The binder covered a mostly helical surface of the phage gp6-like head-tail connector protein, where leucines, alanines and a proline lie among polar and charged side chains. It was a 94-residue minibinder that met this surface with its first and third helices. All structures and changes in binding described here were computed, and none was measured.

Target sequence: MDSEKSLIKATKLMDELHIDYSPEEETTIDNLITTAKALVDEAIDDMDNVNLPEDPLYISAIKALATQMYYDRTLSAGKAPAVKLLIAHLQIKYGGKHGT

Starting binder: SPLAFPPGQKLTEKQRIAVEAETSKVVYEILGLIKDLFDLWGKGAVTRKEYQEYLSEIESKFAIMKKLAASTDNPANLKNIMAIEAMINELKNS

Backbone model:
């Protein structure tokens, strides 16, 4: 999905995180959003569900994981417990793919 | 919470460690309550009144968590705040 169809804009996330704008930081945040989306999508079975792209839980999972990776690029201790629980709830709503 | 210091106040290292430990404790308490509520509600094992009582306690602890997080300016709390807020909003719309 290209970034124009995404409900998550890098500049808006930067504002939420109080990160000063630069083209370099915008590119970094956009790449992290893309990576976070891919990681969340790996966990979900029903990716064709029309409600998923607008679901606030889905949007927030991607944002929270991108935020975690901004401050811990390698996810050195794995996904945060709150992020894991949010993804688990998405799996209840849309089907679990990873580990089932 | 006596550990919810005013935002911007310089904390000693000992104070910061204590605030971060308390924040982590509160986060896990919130996650436990959310998980229990998801499980019970999905099984029809909770009344509407009990559901609202769980949600009220979750919201109370989340307010405490946000005050603790504001005391340290630790960015590690941001992902947890985003995730927990989204789950609370989902529960409120159920």
């Amino acid at each position: 999905m290209d970034s124009e169809k995404s409900l998550i804009k890098a500049t808006k996330l930067m504002d939420e995180l109080h990160i000063d704008y630069s083209p370099e930081e915008e590119t970094t945040i956009d790449n992290l959003i893309t990576t976070a989306k891919a990681l969340v999508d790996e966990a979900i079975d029903d990716m064709d569900n029309v409600n998923l792209p607008e679901d606030p839980l889905y949007i927030s999972a991607i944002k929270a994981l991108a935020t975690q990776m901004y401050y811990d690029r390698t996810l050195s201790a794995g996904k945060a417990p709150a992020v894991k629980l949010l993804i688990a709830h998405l799996q209840i709503k849309y089907g679990g793919k990873h580990g089932t | 919470s006596p550990l919810a210091f005013p935002p911007g106040q310089k904390l000693t290292e000992k104070q910061r460690i204590a605030v971060e430990a308390e924040t982590s404790k509160v986060v896990y308490e919130i996650l436990g309550l959310i998980k229990d509520l998801f499980d019970l509600w999905g099984k029809g094992a909770v009344t509407r009144k009990e559901y609202q009582e769980y949600l009220s306690e979750i919201e109370s602890k989340f307010a405490i968590m946000k005050k603790l997080a504001a005391s340290t300016d630790n960015p590690a709390n941001l992902k947890n705040i985003m995730a927990i807020e989204a789950m609370i909003n989902e529960l409120k719309n159920s």

Each variant was compared with its parent, the best design up to that point. Mutated residues are always the binder's, and the partners they touched are the target's.

The first variant combined N80T and E90W on helix 3. Asn80 had rested on target Ala82, while Glu90 lay against Leu57, paired with Lys93 and sat near the like charge of Asp55. Much weaker binding was computed for the pair. The variant could not be placed reliably on the target, so the cause was unclear, though losing the charge at position 90 may have contributed.

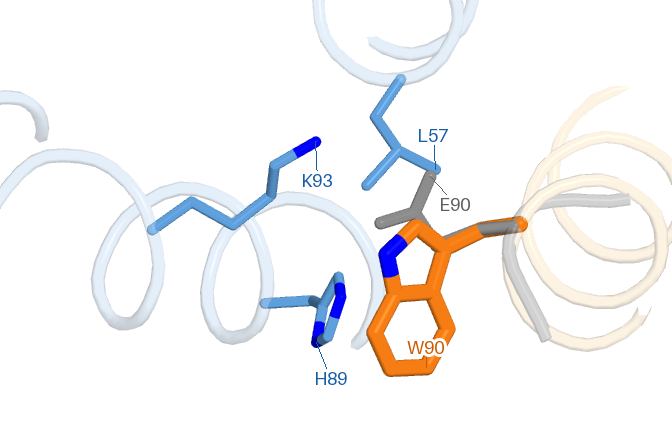
E90W overlaid on the parent's pose, with the old side chain in gray, the new one in orange and target Leu57, His89 and Lys93 in blue. Only one of the repeated predictions is pictured each time, with dashes for its possible hydrogen bonds; the text goes by what most predictions agree on, which may be fewer bonds.

N80L and M87I changed the same neighbor of target Ala82, along with a methionine that lay across Leu85 and Leu86. Should the binder carry both, its affinity was predicted to fall steeply. No dependable model of the complex emerged. Either the polar amide or the methionine's flexible reach could have been missed.

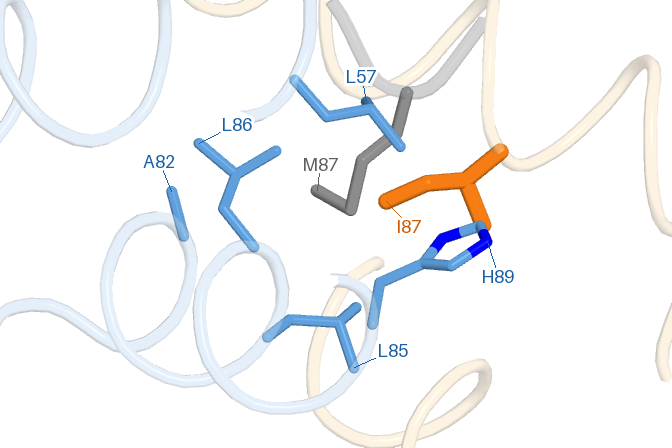
M87I beside target Leu57, Ala82, Leu85, Leu86 and His89.

Y28F removed the hydroxyl from a helix 1 ring that touched target Pro81, and E90I replaced the glutamate beside Leu57 and Lys93. On assessment, this binder fell far short of the parent in predicted binding. Its position on the target was uncertain. As with E90W, a hydrophobic residue had replaced the acid, a possible shared cause that neither variant isolated.

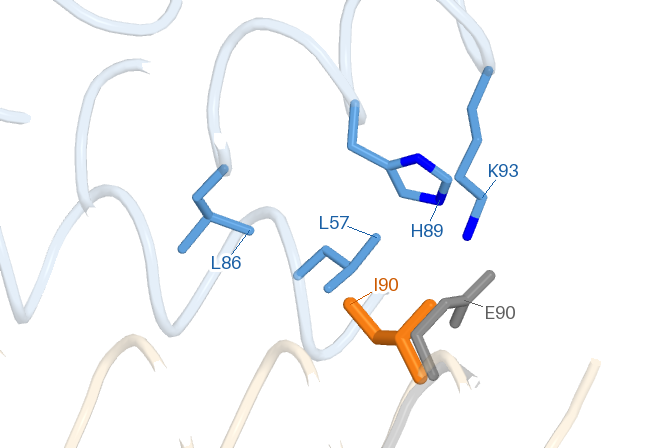
E90I overlaid on the parent's pose, near target Leu57, Leu86, His89 and Lys93.

A83V enlarged a helix 3 alanine facing target Ala82 and Leu86, while E90D shortened the acid that paired with Lys93. When introduced together, they greatly improved predicted binding, and the variant became the parent. Binder Val83 kept the alanine's partners and also reached the target's own Val83. Asp90 stayed on Leu57, without the salt bridge or the close approach to Asp55. Binder Met82 gained a backbone hydrogen bond to Ser60, and Asn80 left Ala82. Fuller hydrophobic packing, less repulsion or both could explain the gain.

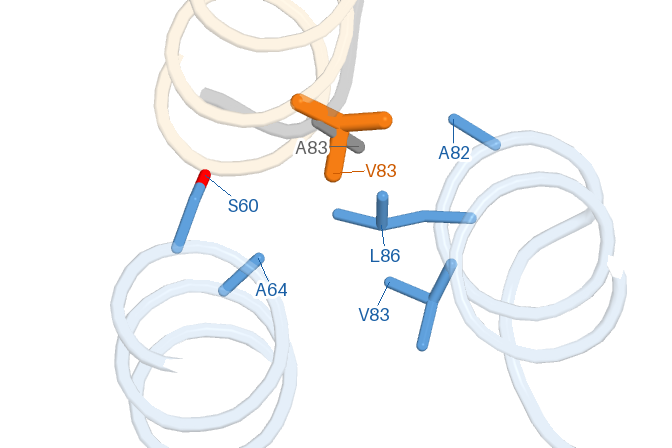
A83V among target Ser60, Ala64, Ala82, Val83 and Leu86.

Y28H altered the ring on target Pro81, and M82D replaced a helix 3 methionine lying against Leu17, Lys63 and Ala64. The mutations sharply weakened modelled binding. No trustworthy arrangement of the complex was found, but both made a packing side chain more polar, and a carboxylate would probably be costly to bury in the methionine's place.

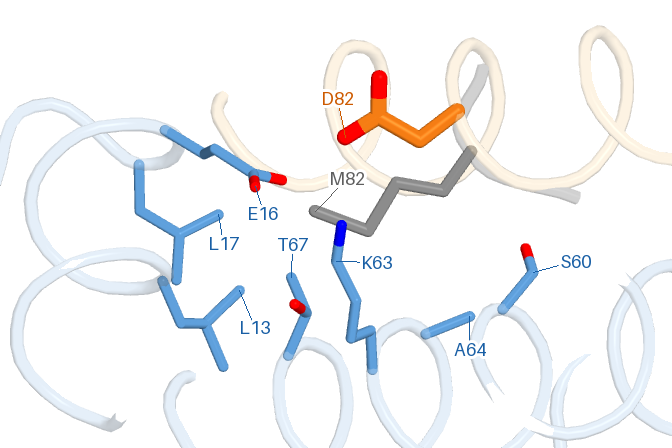
M82D overlaid on the parent's pose, with target residues including Glu16, Leu17, Lys63 and Ala64.

F38I replaced the helix 1 phenylalanine on target His89, and D90S replaced the aspartate on Leu57. The calculation gave much weaker binding. Ile38 touched His89 and Ile92, Ser90 kept Leu57 and hydrogen-bonded to His89, and binder Leu91 also met His89. However, binder Lys79 lost Ala80, Met82 lost its bond to Ser60, and the two Val83 side chains parted. New contacts at one end seemingly came at the expense of the central fit.

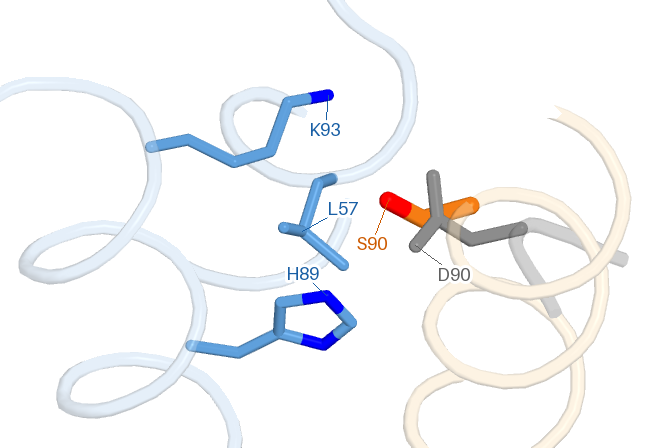
D90S near target Leu57, His89 and Lys93.

D90S was next paired with P75M, changing both the aspartate on target Leu57 and the proline that met Tyr71 at the start of helix 3. With these two in place, affinity was expected to drop a long way. The model was too uncertain to show new contacts. Proline often suits the first turn of a helix, so its loss may have mattered, as may that of the acid.

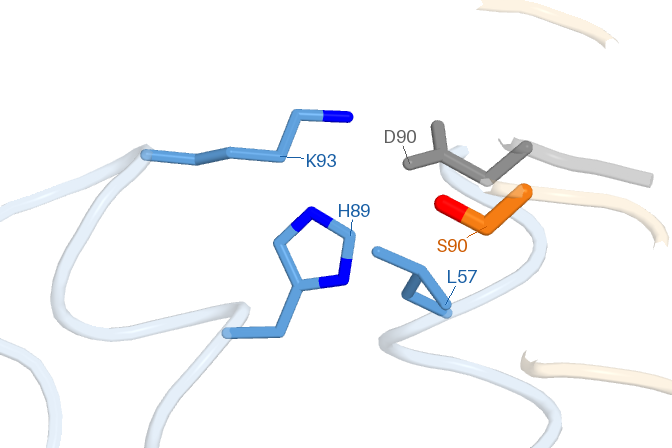
D90S with target Leu57, His89 and Lys93 around it.

I34L on helix 1 and L78M on helix 3 exchanged the hydrophobic residues touching target Leu85 and Leu17, respectively. The binder was assessed as underperforming the parent in predicted binding. Both new side chains kept those partners, binder Phe38 added Leu85, and Asp90 gained a hydrogen bond to His89 and a salt bridge to Lys93. These contacts did not explain the decline.

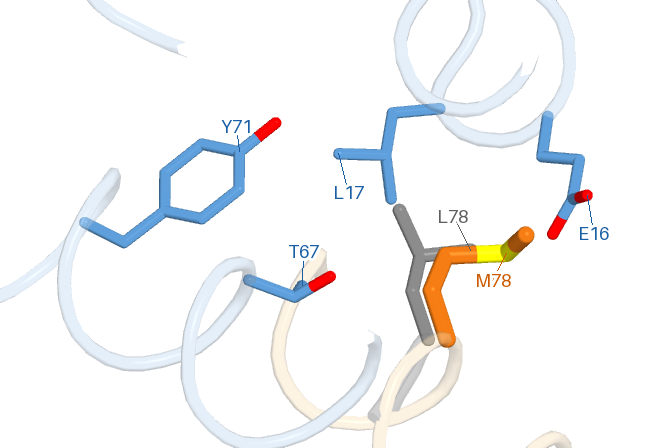
L78M beside target Glu16, Leu17, Thr67 and Tyr71.

W41V removed a helix 1 tryptophan with no lasting target contact, and K79T shortened a helix 3 lysine that ran along Ala64, Thr67, Gln68 and Ala80. Once introduced, they improved predicted binding, and both were carried forward. Thr79 kept all those partners except Thr67. Binder Asn80 returned to Ala82 and hydrogen-bonded to its backbone, while Leu78 left Leu17 and Met82 lost its bond to Ser60. The compact threonine may have let the helix settle better, although an indirect effect of Val41 could not be excluded.

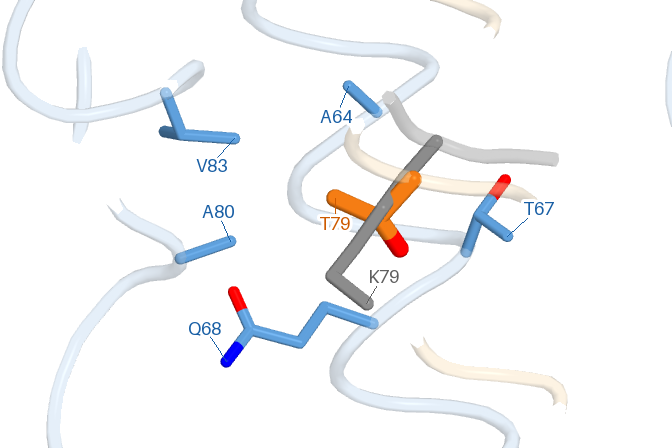
K79T among target Ala64, Thr67, Gln68, Ala80 and Val83.

A18I changed a helix 1 alanine without a regular partner, and M82D replaced the methionine, which now rested on target Lys63 and Ala64. The pair severely weakened predicted binding. Ile18 found no partner either, and Asp82 only grazed Ser60. Binder Leu78 lost Tyr71 and Thr79 lost Gln68 and Ala80, though Asp90 paired with Lys93. This second setback with M82D suggested that the site needed nonpolar packing.

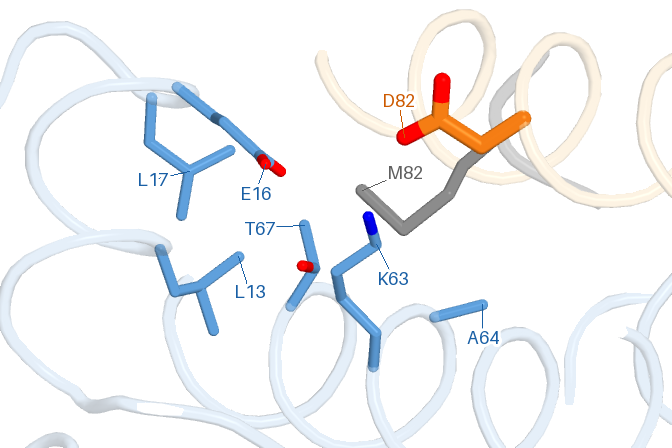
M82D near target Leu13, Glu16, Leu17, Lys63, Ala64 and Thr67.

L78I altered the leucine now on target Tyr71, and M87R put a charge in place of the methionine spanning Leu85 and Leu86. Computed binding was essentially unaltered, and the parent was retained. Ile78 held Tyr71. Arg87 gave up Leu85, kept Leu86, and both touched and hydrogen-bonded to His89, while binder Phe38 reached Ile92. Arginine's long aliphatic stem plausibly stood in for methionine, with its polar tip offsetting the lost contact.

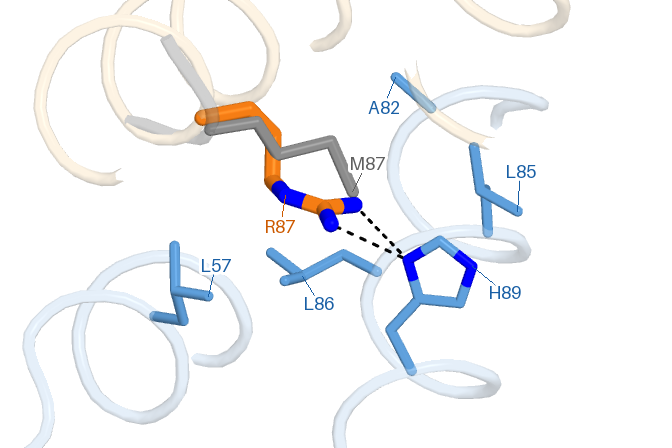
M87R beside target Leu57, Ala82, Leu85, Leu86 and His89.

Y51K on helix 2 and A76I on helix 3 changed two residues that had no persistent contact with the target. Should the binder carry both, its affinity was predicted to rise, and this variant became the parent. Lys51 remained without a partner, whereas Ile76 reached Gln68 and Ala80. That added packing was the likelier cause, though it was not tested alone, and the gain came despite binder Asp90 now lying near the like-charged Asp55.

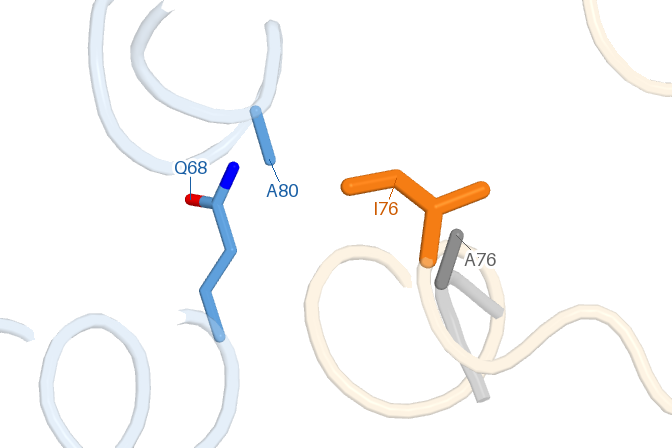
A76I next to target Gln68 and Ala80.

N80W replaced the asparagine bonded to the backbone of target Ala82, and M87F replaced the methionine on Leu85 and Leu86. When assessed, the binder trailed the parent by a wide margin in modelled binding. Phe87 kept both leucines and added His89, but Trp80 lost the hydrogen bond and merely brushed Ala80 and Ala82. Binder Ile76 lost Ala80, and Thr79 lost Gln68 and Ala80. The bulky indole probably pried this part of helix 3 away.

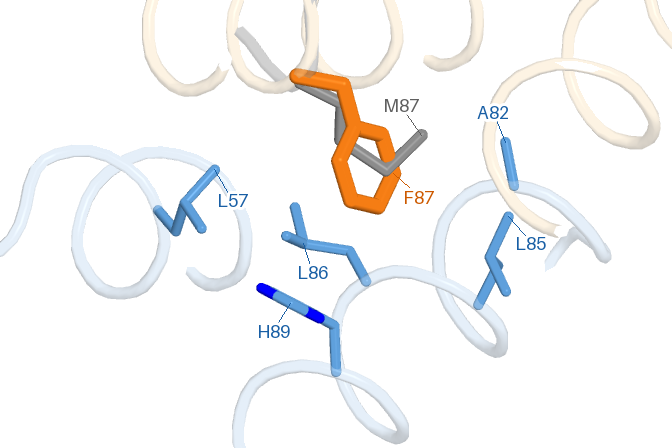
M87F among target Leu57, Ala82, Leu85, Leu86 and His89.

I76S shrank the isoleucine on target Gln68 and Ala80, and M82Y put a ring where methionine touched Lys63, Ala64 and, in this parent, Thr67. Introducing them greatly impaired predicted binding. Ser76 made no stable contact, and Tyr82 traded the methionine's partners for Leu17 and a hydrogen bond to Glu16. That bond apparently could not repay the packing lost at two positions.

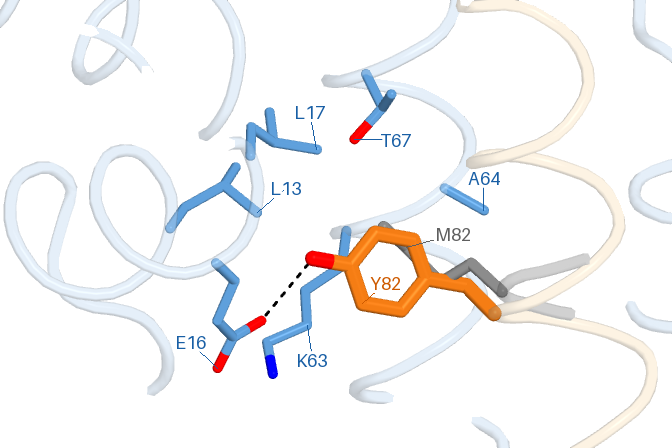
M82Y near target Leu13, Glu16, Leu17, Lys63, Ala64 and Thr67.

L31F enlarged the helix 1 leucine nestled against target Pro81, Ala82 and Leu85, while L78M replaced the leucine on Tyr71. Together they weakened computed binding by a large amount. Phe31 kept all three partners, Met78 switched to Leu17, and binder Asp90 paired with Lys93. Ile34, however, lost Leu85, and Ile76 lost both its contacts. The larger ring may have held its neighbors off the surface, though L78M had also featured in an earlier decline.

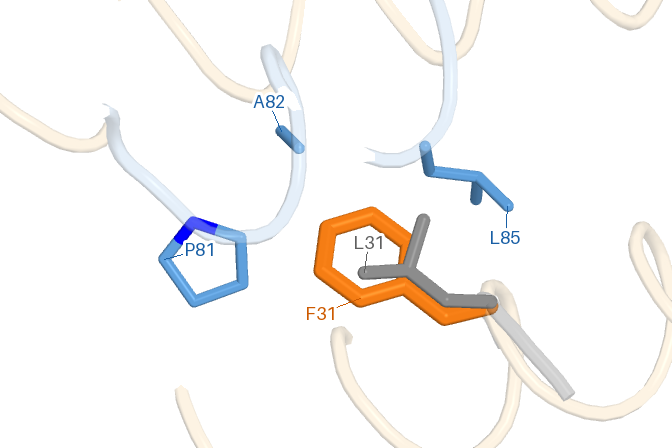
L31F against target Pro81, Ala82 and Leu85.

M82T shortened the methionine on target Lys63, Ala64 and Thr67, and A86V enlarged a helix 3 alanine that only skimmed Leu57 and Ser60. Weaker binding was computed for this variant. Val86 sat against Pro56, Leu57 and Ser60, but Thr82 made just a glancing contact with Ser60. Binder Thr79 lost Gln68, and the two Val83 side chains separated. Threonine was probably too short to do the methionine's work.

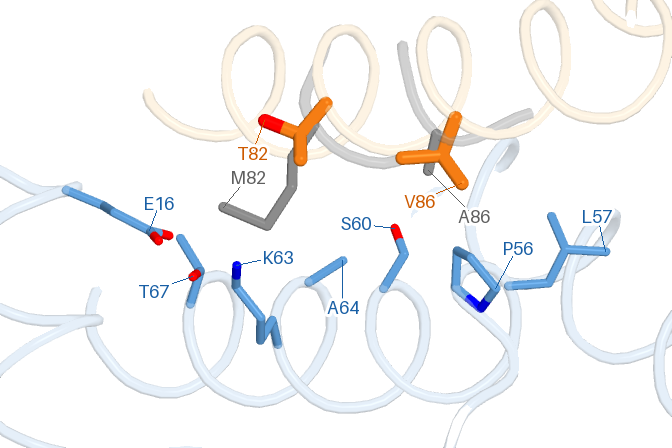
M82T and A86V with target Glu16, Pro56, Leu57, Ser60, Lys63, Ala64 and Thr67.

The best design overall carried W41V, Y51K, A76I, K79T, A83V and E90D. Its predicted binding was far better than that of the starting binder, and its interface was modelled with confidence.

Final binder: SPLAFPPGQKLTEKQRIAVEAETSKVVYEILGLIKDLFDLVGKGAVTRKEKQEYLSEIESKFAIMKKLAASTDNPINLTNIMVIEAMINDLKNS

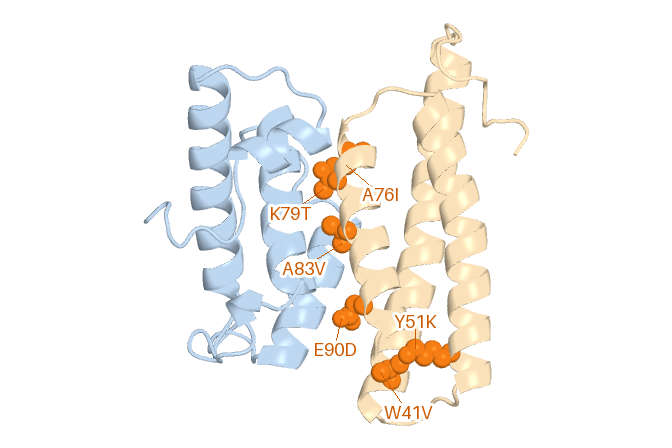
The whole final complex, with the target in pale blue, the binder in pale orange and the side chains that differ from the start as orange spheres.

The predictions favored a closely fitted, largely hydrophobic face built from two helices, although paired mutations left each single-position preference an inference. On helix 1, binder Tyr28, Leu31, Ile34 and Lys35 together covered target Pro81, Ala82 and Leu85, and Phe38 met His89. No variant that changed Tyr28, Leu31, Ile34 or Phe38 matched its parent.

On helix 3, they favored Pro75 and leucine or isoleucine at 78 against target Tyr71, and branched Ile76 and compact Thr79 over Gln68 and Ala80. Position 80 did best with asparagine, able to bond to the target's backbone, and position 82 with a long, flexible, nonpolar methionine. Valine suited position 83, against target Ala82, Val83 and Leu86. Position 87 accepted a long, flexible chain, either methionine or arginine, and position 90 fared best as an acid. The changes to avoid were bulk at 31 or 80, a short, charged or aromatic residue at 82, methionine at 78, loss of the acid at 90, and extra contacts at the rim gained by loosening the central packing.